# Designing an antibody against a Lysinibacillus acyl carrier protein

The target is an acyl carrier protein from Lysinibacillus.

Target sequence: MDIREYVLTSLQEKHEIEKLENLDELNYVEEGYVDSFGLVQFVFDLEEQFNITFSDEEMMSKDFQIVGKLIQLIEDKLSNL

Starting antibody Fv: VH: EVQLQESGPSLVKPSQTLSLTCSVTGDLSTTRLLSWIRKFPGNKLEYMGYIAFLDDTSYHPSLKSRISITRDTSKNQHYLQLSSVTTEDTATYYCANYLLDYWGEGTLVTVSA VL: DIVLTQSPATLSVTPGDSVSLSCRASQSVSNHLHWYQQKSHESPRLLIKYASTLASGIPSRFSGSGSGTDFTLSINSVETEDFGMYFCQQQHGNQATFGGGTKLEIK

The predicted pose of the binder on its target:
Amino acid sequence: MDIREYVLTSLQEKHEIEKLENLDELNYVEEGYVDSFGLVQFVFDLEEQFNITFSDEEMMSKDFQIVGKLIQLIEDKLSNL
Amino acid sequence: EVQLQESGPSLVKPSQTLSLTCSVTGDLSTTRLLSWIRKFPGNKLEYMGYIAFLDDTSYHPSLKSRISITRDTSKNQHYLQLSSVTTEDTATYYCANYLLDYWGEGTLVTVSA
Amino acid sequence: DIVLTQSPATLSVTPGDSVSLSCRASQSVSNHLHWYQQKSHESPRLLIKYASTLASGIPSRFSGSGSGTDFTLSINSVETEDFGMYFCQQQHGNQATFGGGTKLEIK
Repeated sequence: MDIREYVLTSLQEKHEIEKLENLDELNYVEEGYVDSFGLVQFVFDLEEQFNITFSDEEMMSKDFQIVGKLIQLIEDKLSNL
Repeated sequence: EVQLQESGPSLVKPSQTLSLTCSVTGDLSTTRLLSWIRKFPGNKLEYMGYIAFLDDTSYHPSLKSRISITRDTSKNQHYLQLSSVTTEDTATYYCANYLLDYWGEGTLVTVSA
Repeated sequence: DIVLTQSPATLSVTPGDSVSLSCRASQSVSNHLHWYQQKSHESPRLLIKYASTLASGIPSRFSGSGSGTDFTLSINSVETEDFGMYFCQQQHGNQATFGGGTKLEIK
């Protein structure tokens, strides 16, 4: 499963993404792609899709809200087993 | 493990406010989203509402004029208030996390004159 | 509001029988459909998450299938500890809803 494709598709269900460039730098929380409920559901969907777990510290991090950094975090969890 | 425990009065008079506390304990900290659910006589479950970790709430439409869900993260406690109760609010009340895989033991609240 | 309709309301079986419980949603919930068991005087217990994923610690005789609007919980060779209430629950909308439940009882 392509991590980037899954993340972007899930966020586009909430709000159409107008620019395809610099999406890795997008803060999907501050730009309104998810509200608080939507964020929780998105996190659980990611954990189920990729069979991973995010810690509370990771979820509270500003980096978690940035598309590219979230993708990197998922990639790191999958490569570390 | 996360552990959840409801507490509060077991008997409330009609027109009063039902107030319950959910205490969160165990190895995990505050849940990502805490829900209140009740089970009526006759085994019907109703999802009452939630509070998420960013403090937004959402409530069942039939309850939104009477319900308040709040929390105190320093105490790891969440609170349910349901005002203007009637005998139809008699139920077992539960708190649970988002996926509803951790539930409290439940507390029976009877509304009776 | 998404309404979940469970059928049958009651299912009477002998231990060893295999059974299927139905949950139908009034609109698509994708795979955001979960199944719970509740025995008398106990809190609900998660059995199946995301339509078909077995929850931790749940025996493999339980399985789930379906997507969109039609979902099934299957119990292969019912054991005496399986009698009780079964609920489906959806998380697709921002308000979760429960089905009315199926009571699994001994014949």

Every structure and every verdict on binding here comes from computation, not measurement. Residues are numbered sequentially along each chain; those marked HC (heavy chain) or LC (light chain) are the binder's, and the rest are the target's.

## The heavy chain around V40 and F44

The first candidate swaps R to H at HC position 32 and F to L at HC position 53. HC R32, in CDR-H1, lies against F44 and M59, salt-bridges E47 and hydrogen-bonds to the F54 backbone. HC F53, in CDR-H2, covers L39, V40, M59 and M60. Might this make a weaker binder?

Result: Yes, a far weaker one is predicted. No reliable pose emerges, so the contacts cannot explain it, and neither swap can be blamed alone.

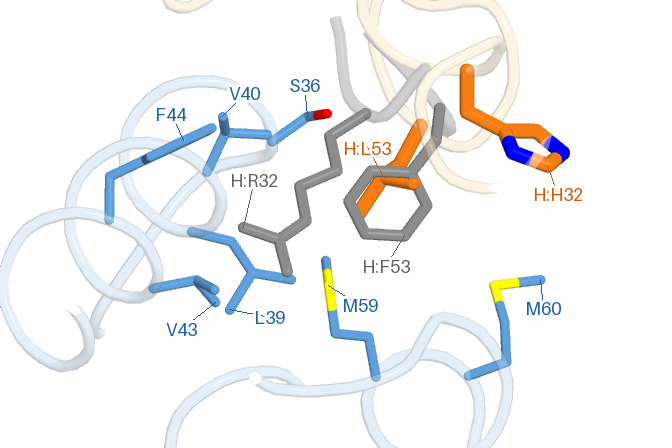
R to H at HC 32 and F to L at HC 53, overlaid on the earlier pose near V40, F44 and M59, with old side chains gray, new ones orange and target residues blue. Throughout, dashed lines are the polar contacts of just the one model drawn; the text counts only contacts that most of the models share.

Next comes Y to F at HC position 98, in CDR-H3. The tyrosine touches F37, V40, Q41 and F44 and hydrogen-bonds to Q41. How does the interaction change?

Result: It is predicted to be about the same. The phenylalanine keeps only F37 and V40, but the binder shifts, and a new salt bridge from HC R71 to target D56 may compensate.

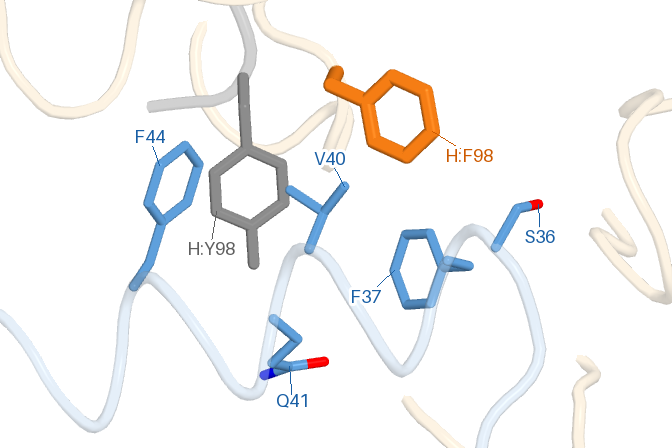
Y to F at HC 98, with F37, V40, Q41 and F44.

Now R to D at HC position 32 joins Y to L at HC position 98, replacing the partners of E47 and Q41. Does affinity fall?

Result: Yes, predicted affinity decreases. The complex is too uncertain to read, though an aspartate near E47 could plausibly be repelled.

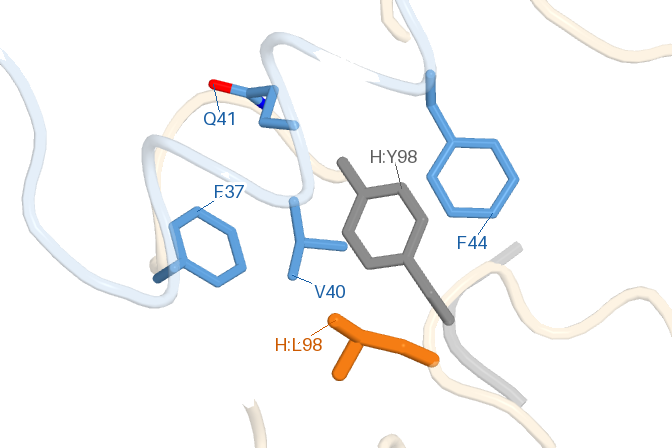
Y to L at HC 98, overlaid on the earlier pose beside F37, V40, Q41 and F44.

Another candidate swaps Y to R at HC position 98, putting a charge where the ring meets F37, V40, Q41 and F44. Is this a weaker binder?

Result: Not weaker, just about equivalent in the prediction. In a shifted pose, the arginine rests on F44 and pairs with E48, perhaps offsetting the lost contacts. The starting design remains the best so far.

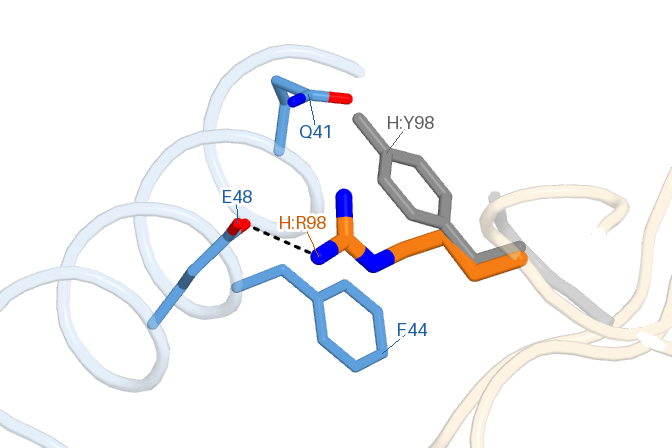
Y to R at HC 98 near Q41, F44 and E48, with the old binder overlaid on the new pose.

## The polar rim: S36, D35 and E47

Consider L to D at HC position 54, in CDR-H2, where the leucine only grazes L39. What happens to the interaction?

Result: It is predicted to be enhanced. The aspartate hydrogen-bonds to S36, so an underused greasy side chain seems to have given way to a useful acceptor. This becomes the best design so far.

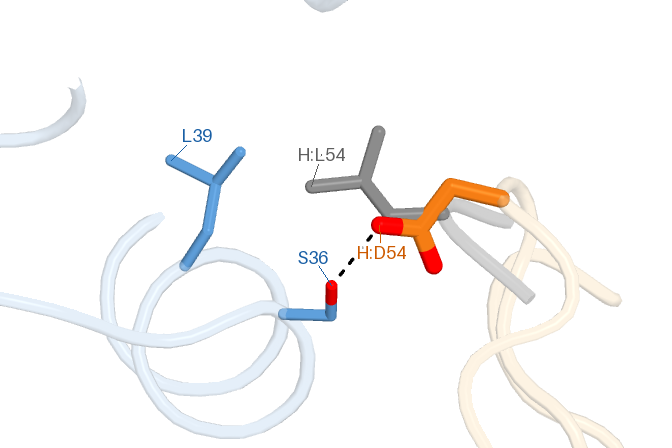
L to D at HC 54, with S36 and L39.

The next candidate swaps T to R at HC position 30 and N to K at LC position 94. The threonine, in CDR-H1, has no lasting contact; the asparagine, in CDR-L3, leans on F37. Do these reduce affinity?

Result: No, predicted affinity rises greatly. HC R30 takes over F44 and the E47 salt bridge from HC R32, while LC K94 keeps F37 and pairs with D35. Positive charges probably suit this acidic rim, though their shares of the gain are unknown. Both are carried forward.

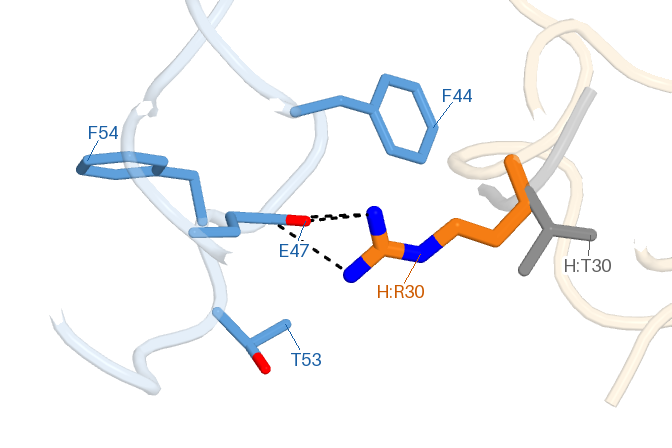
T to R at HC 30, with F44, E47, T53 and F54.

## CDR-L2 against D45 and E48

Take Y to W at LC position 50. The tyrosine rests against D45 and E48 and hydrogen-bonds to D45 and to the backbone of F44 and D45. Might the swap weaken binding?

Result: Yes, the modelled binding is weaker. The tryptophan settles against Q41, the pose moves, and HC R30 loses its bridge to E47. The bulkier ring, lacking a hydroxyl, apparently cannot reproduce the tyrosine's bonds.

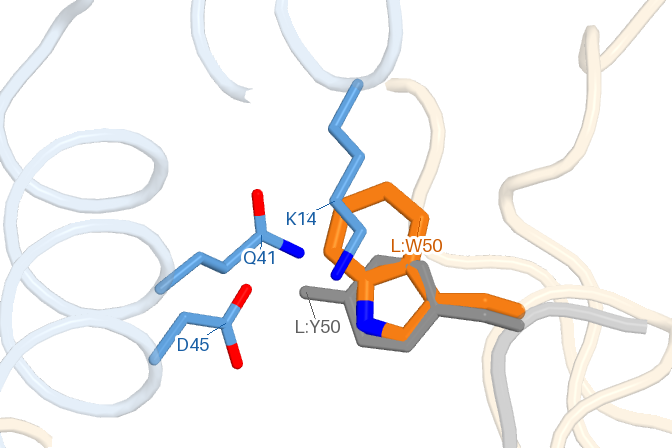
Y to W at LC 50 near K14, Q41 and D45, with the old binder overlaid on the new pose.

Nearby is T to I at LC position 53, where the threonine touches E48 and hydrogen-bonds to it. How is the interaction altered?

Result: It is predicted to be diminished. Isoleucine still touches E48 but cannot hydrogen-bond to it, which may be the cost in this design.

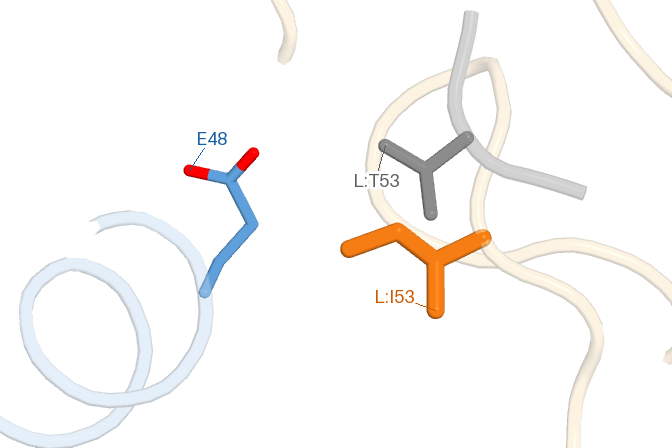
T to I at LC 53, with E48.

## The heavy chain from M59 to S36

This candidate swaps R to Y at HC position 32. With HC R30 serving E47, this arginine now just lies against M59 and M60. Does affinity drop?

Result: No, computed affinity increases. The tyrosine spreads over V40, F44, D56, M59 and M60 and hydrogen-bonds to target D56, while HC R30 gains bonds to the F54 backbone and target D56. A large ring with a polar tip seems to fit this mostly hydrophobic patch. This is the new best design so far.

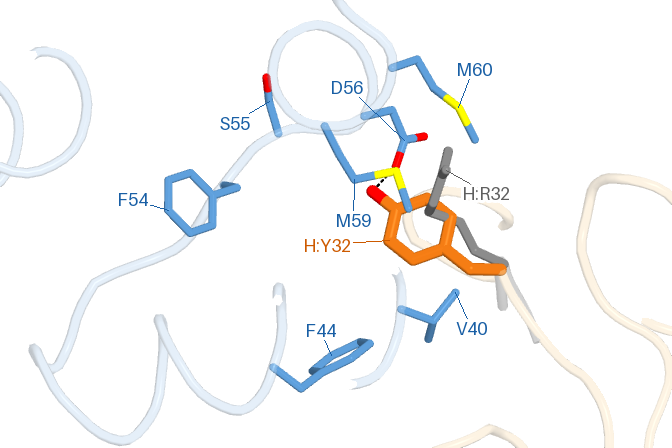
R to Y at HC 32, with V40, F44, D56, M59 and M60.

Then comes D to M at HC position 56, in CDR-H2. The aspartate hydrogen-bonds to S36 but sits near the like-charged D35. Would the binder be weaker?

Result: Not weaker, just comparable in the model. Methionine only brushes S36, so losing the bond and relieving the repulsion may cancel out. The swap is not kept.

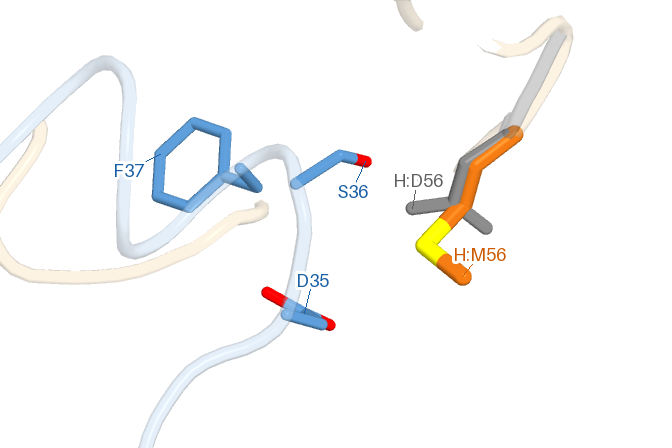
D to M at HC 56, with D35, S36 and F37.

Now Y to H at HC position 32 accompanies Y to L at HC position 98. Both tyrosines contact V40 and F44, and they hydrogen-bond to target D56 and Q41 respectively. What becomes of the interaction?

Result: It is predicted to be greatly diminished. The histidine scarcely reaches target D56, and the leucine holds only V40. Shrinking both side chains probably leaves the hydrophobic face poorly covered.

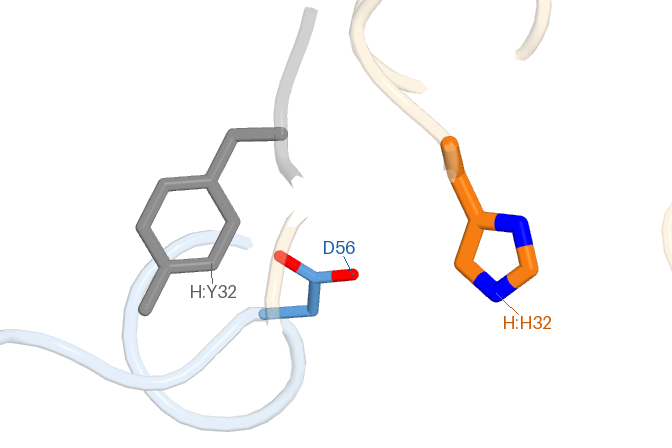
Y to H at HC 32 beside target D56, with the old binder overlaid on the new pose.

## CDR-L1 and CDR-L3

Here the swaps are H to D at LC position 32 and G to R at LC position 93. The histidine touches and hydrogen-bonds to D45; the glycine hardly meets F37. Do they reduce affinity?

Result: Yes, predicted affinity falls sharply. Salt bridges form from LC D32 to K14 and from LC R93 to E16, but the aspartate crowds D45 with like charge, and HC R30 and HC Y98 lose hydrogen bonds. These costs appear to outweigh the new pairs.

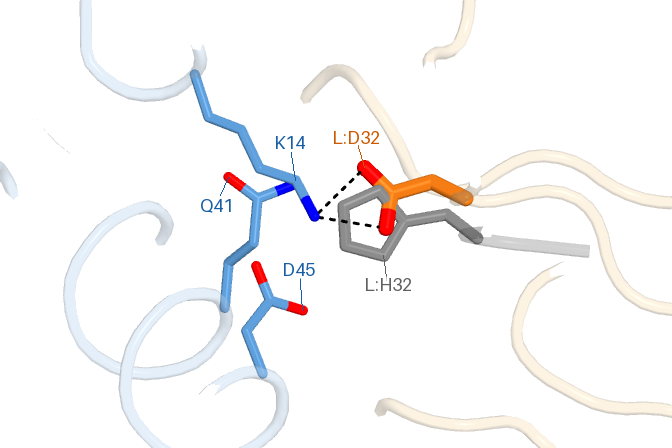
H to D at LC 32, with K14, Q41 and D45.

## Around F37, Q41 and E48

One candidate swaps Y to H at HC position 50 and D to N at HC position 54, both in CDR-H2. The tyrosine rests on F37, and the aspartate bonds to S36. Might this be a weaker binder?

Result: Yes, much weaker by prediction. The histidine keeps F37 and bonds to S36, but the asparagine merely skims L39, and HC R30 and HC Y32 lose their bonds to target D56. The disturbance seems to spread into CDR-H1, though from which swap is unclear.

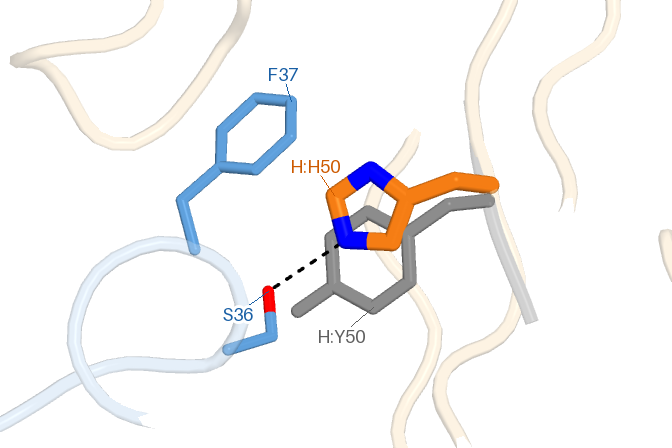
Y to H at HC 50 near S36 and F37, with the old binder overlaid on the new pose.

Another pairs Y to R at HC position 50, against F37, with A to I at HC position 52, which barely reaches S36. How does the interaction respond?

Result: It is predicted to be diminished. The arginine keeps F37 and the isoleucine meets S36, F37 and V40, yet HC Y32 leaves V40 and F44. Contacts gained here may come at the expense of better ones nearby.

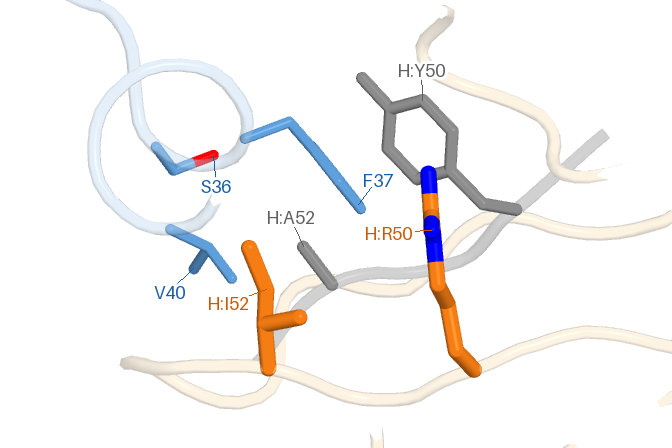
A to I at HC 52 and Y to R at HC 50, with S36, F37 and V40.

T to I at LC position 53 returns, now in the design carrying HC Y32. The threonine still touches and bonds to E48. Does affinity decrease?

Result: No, predicted affinity seems steady, and the threonine stays. Isoleucine again keeps the contact without the bond. The contacts do not explain the differing outcomes, so this bond's value is uncertain.

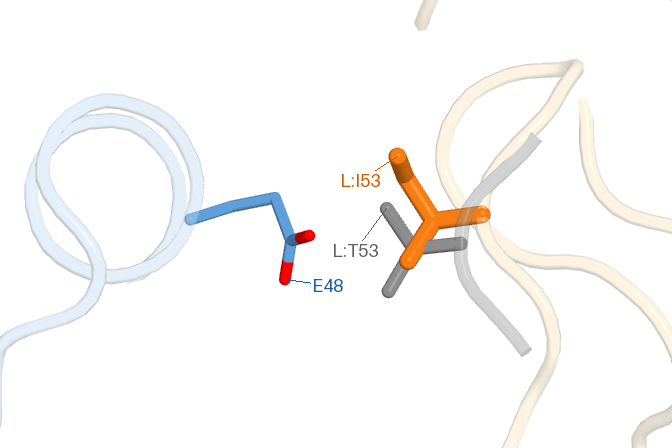
T to I at LC 53 in the HC Y32 design, with E48.

Next, Y to F at HC position 50 removes only the hydroxyl from the ring against F37. Could that weaken the binder?

Result: Yes, a weaker binder is predicted. The phenylalanine touches F37 and V40, but HC Y32 again slips off V40 and F44. The tyrosine may help position neighbouring loops, although its hydroxyl shows no bond to the target.

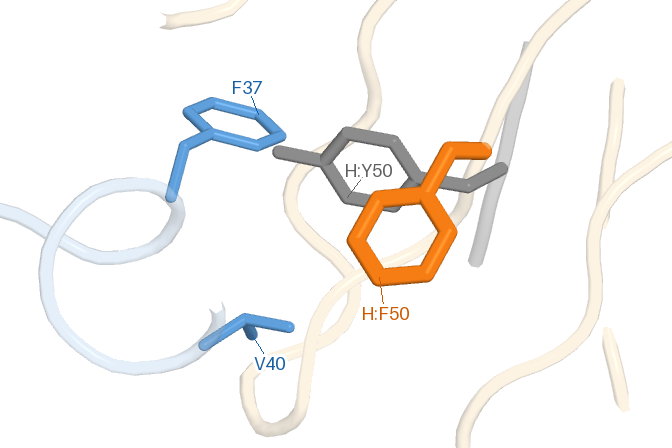
Y to F at HC 50 near F37 and V40, with the old binder overlaid on the new pose.

Consider D to R at HC position 54 with Y to N at HC position 98. The aspartate bonds to S36; the tyrosine spans F37, V40, Q41 and F44. How is the interaction affected?

Result: It is predicted to be greatly diminished. The arginine only grazes M60 and Q65, and the asparagine retains just F44. Losing the S36 bond and the broad ring contact could both contribute.

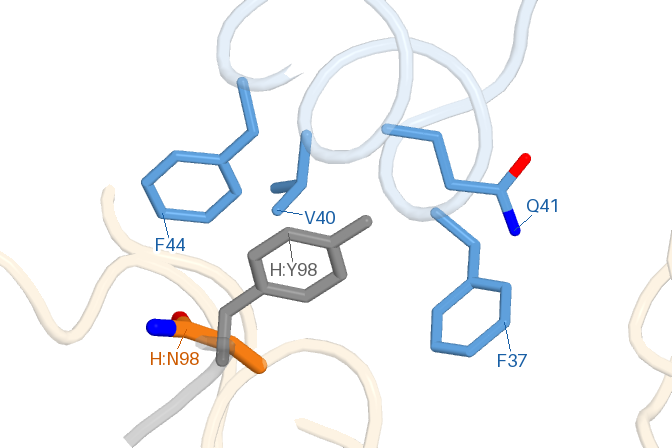
Y to N at HC 98, with F37, V40, Q41 and F44.

Take G to E at LC position 93, where the glycine makes only glancing contact with F37. Does this reduce affinity?

Result: No, computed affinity seems steady, and the swap is not kept. Glutamate also just brushes F37, suggesting it adds little; HC Y98 loses its Q41 bond without evident cost.

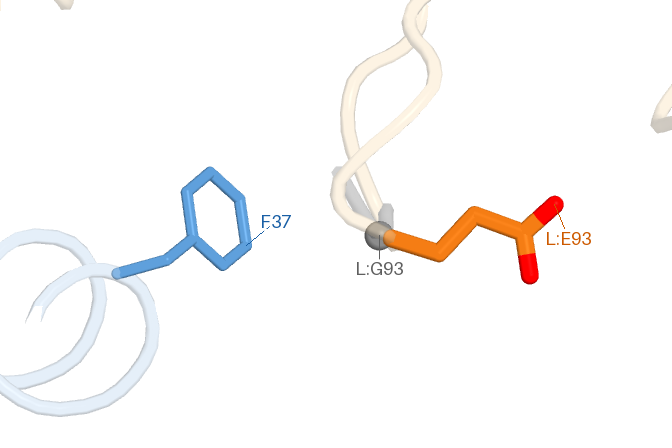
G to E at LC 93, with F37.

## What this target wants

The best design overall carries L to D at HC 54, T to R at HC 30, N to K at LC 94 and R to Y at HC 32. It is predicted to bind far better than the start, with a confidently modelled interface.

Final sequence: VH: EVQLQESGPSLVKPSQTLSLTCSVTGDLSRTYLLSWIRKFPGNKLEYMGYIAFDDDTSYHPSLKSRISITRDTSKNQHYLQLSSVTTEDTATYYCANYLLDYWGEGTLVTVSA VL: DIVLTQSPATLSVTPGDSVSLSCRASQSVSNHLHWYQQKSHESPRLLIKYASTLASGIPSRFSGSGSGTDFTLSINSVETEDFGMYFCQQQHGKQATFGGGTKLEIK

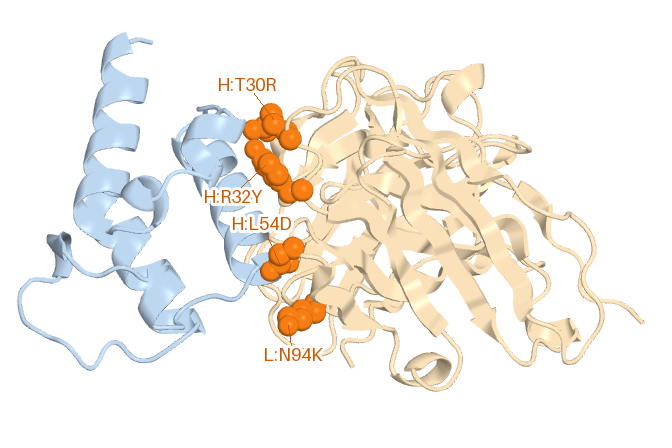
The final complex, target pale blue and binder pale orange, with side chains that differ from the start as orange spheres.

The predictions favor large side chains over the hydrophobic face formed by F37, V40, F44, M59 and M60: tyrosines at HC 32, 50 and 98, with phenylalanine at HC 53. HC 98 also tolerated phenylalanine or arginine in the starting design, with a shifted pose.

Around that face, they favor matched polar partners: HC R30 and LC K94, tested together, for E47 and D35; aspartate at HC 54 for S36; and LC H32 and LC Y50 for D45. LC K49 pairs with E48 but was never varied. HC 56 and LC 93 each accepted a single swap, while LC 53 did so in only one of two designs.

They disfavor tryptophan at LC 50 and changes at HC 50 that accompany a disturbed HC Y32. Small side chains at HC 32 or 98 and an acid facing D45 also look worth avoiding, though these appeared only in paired swaps.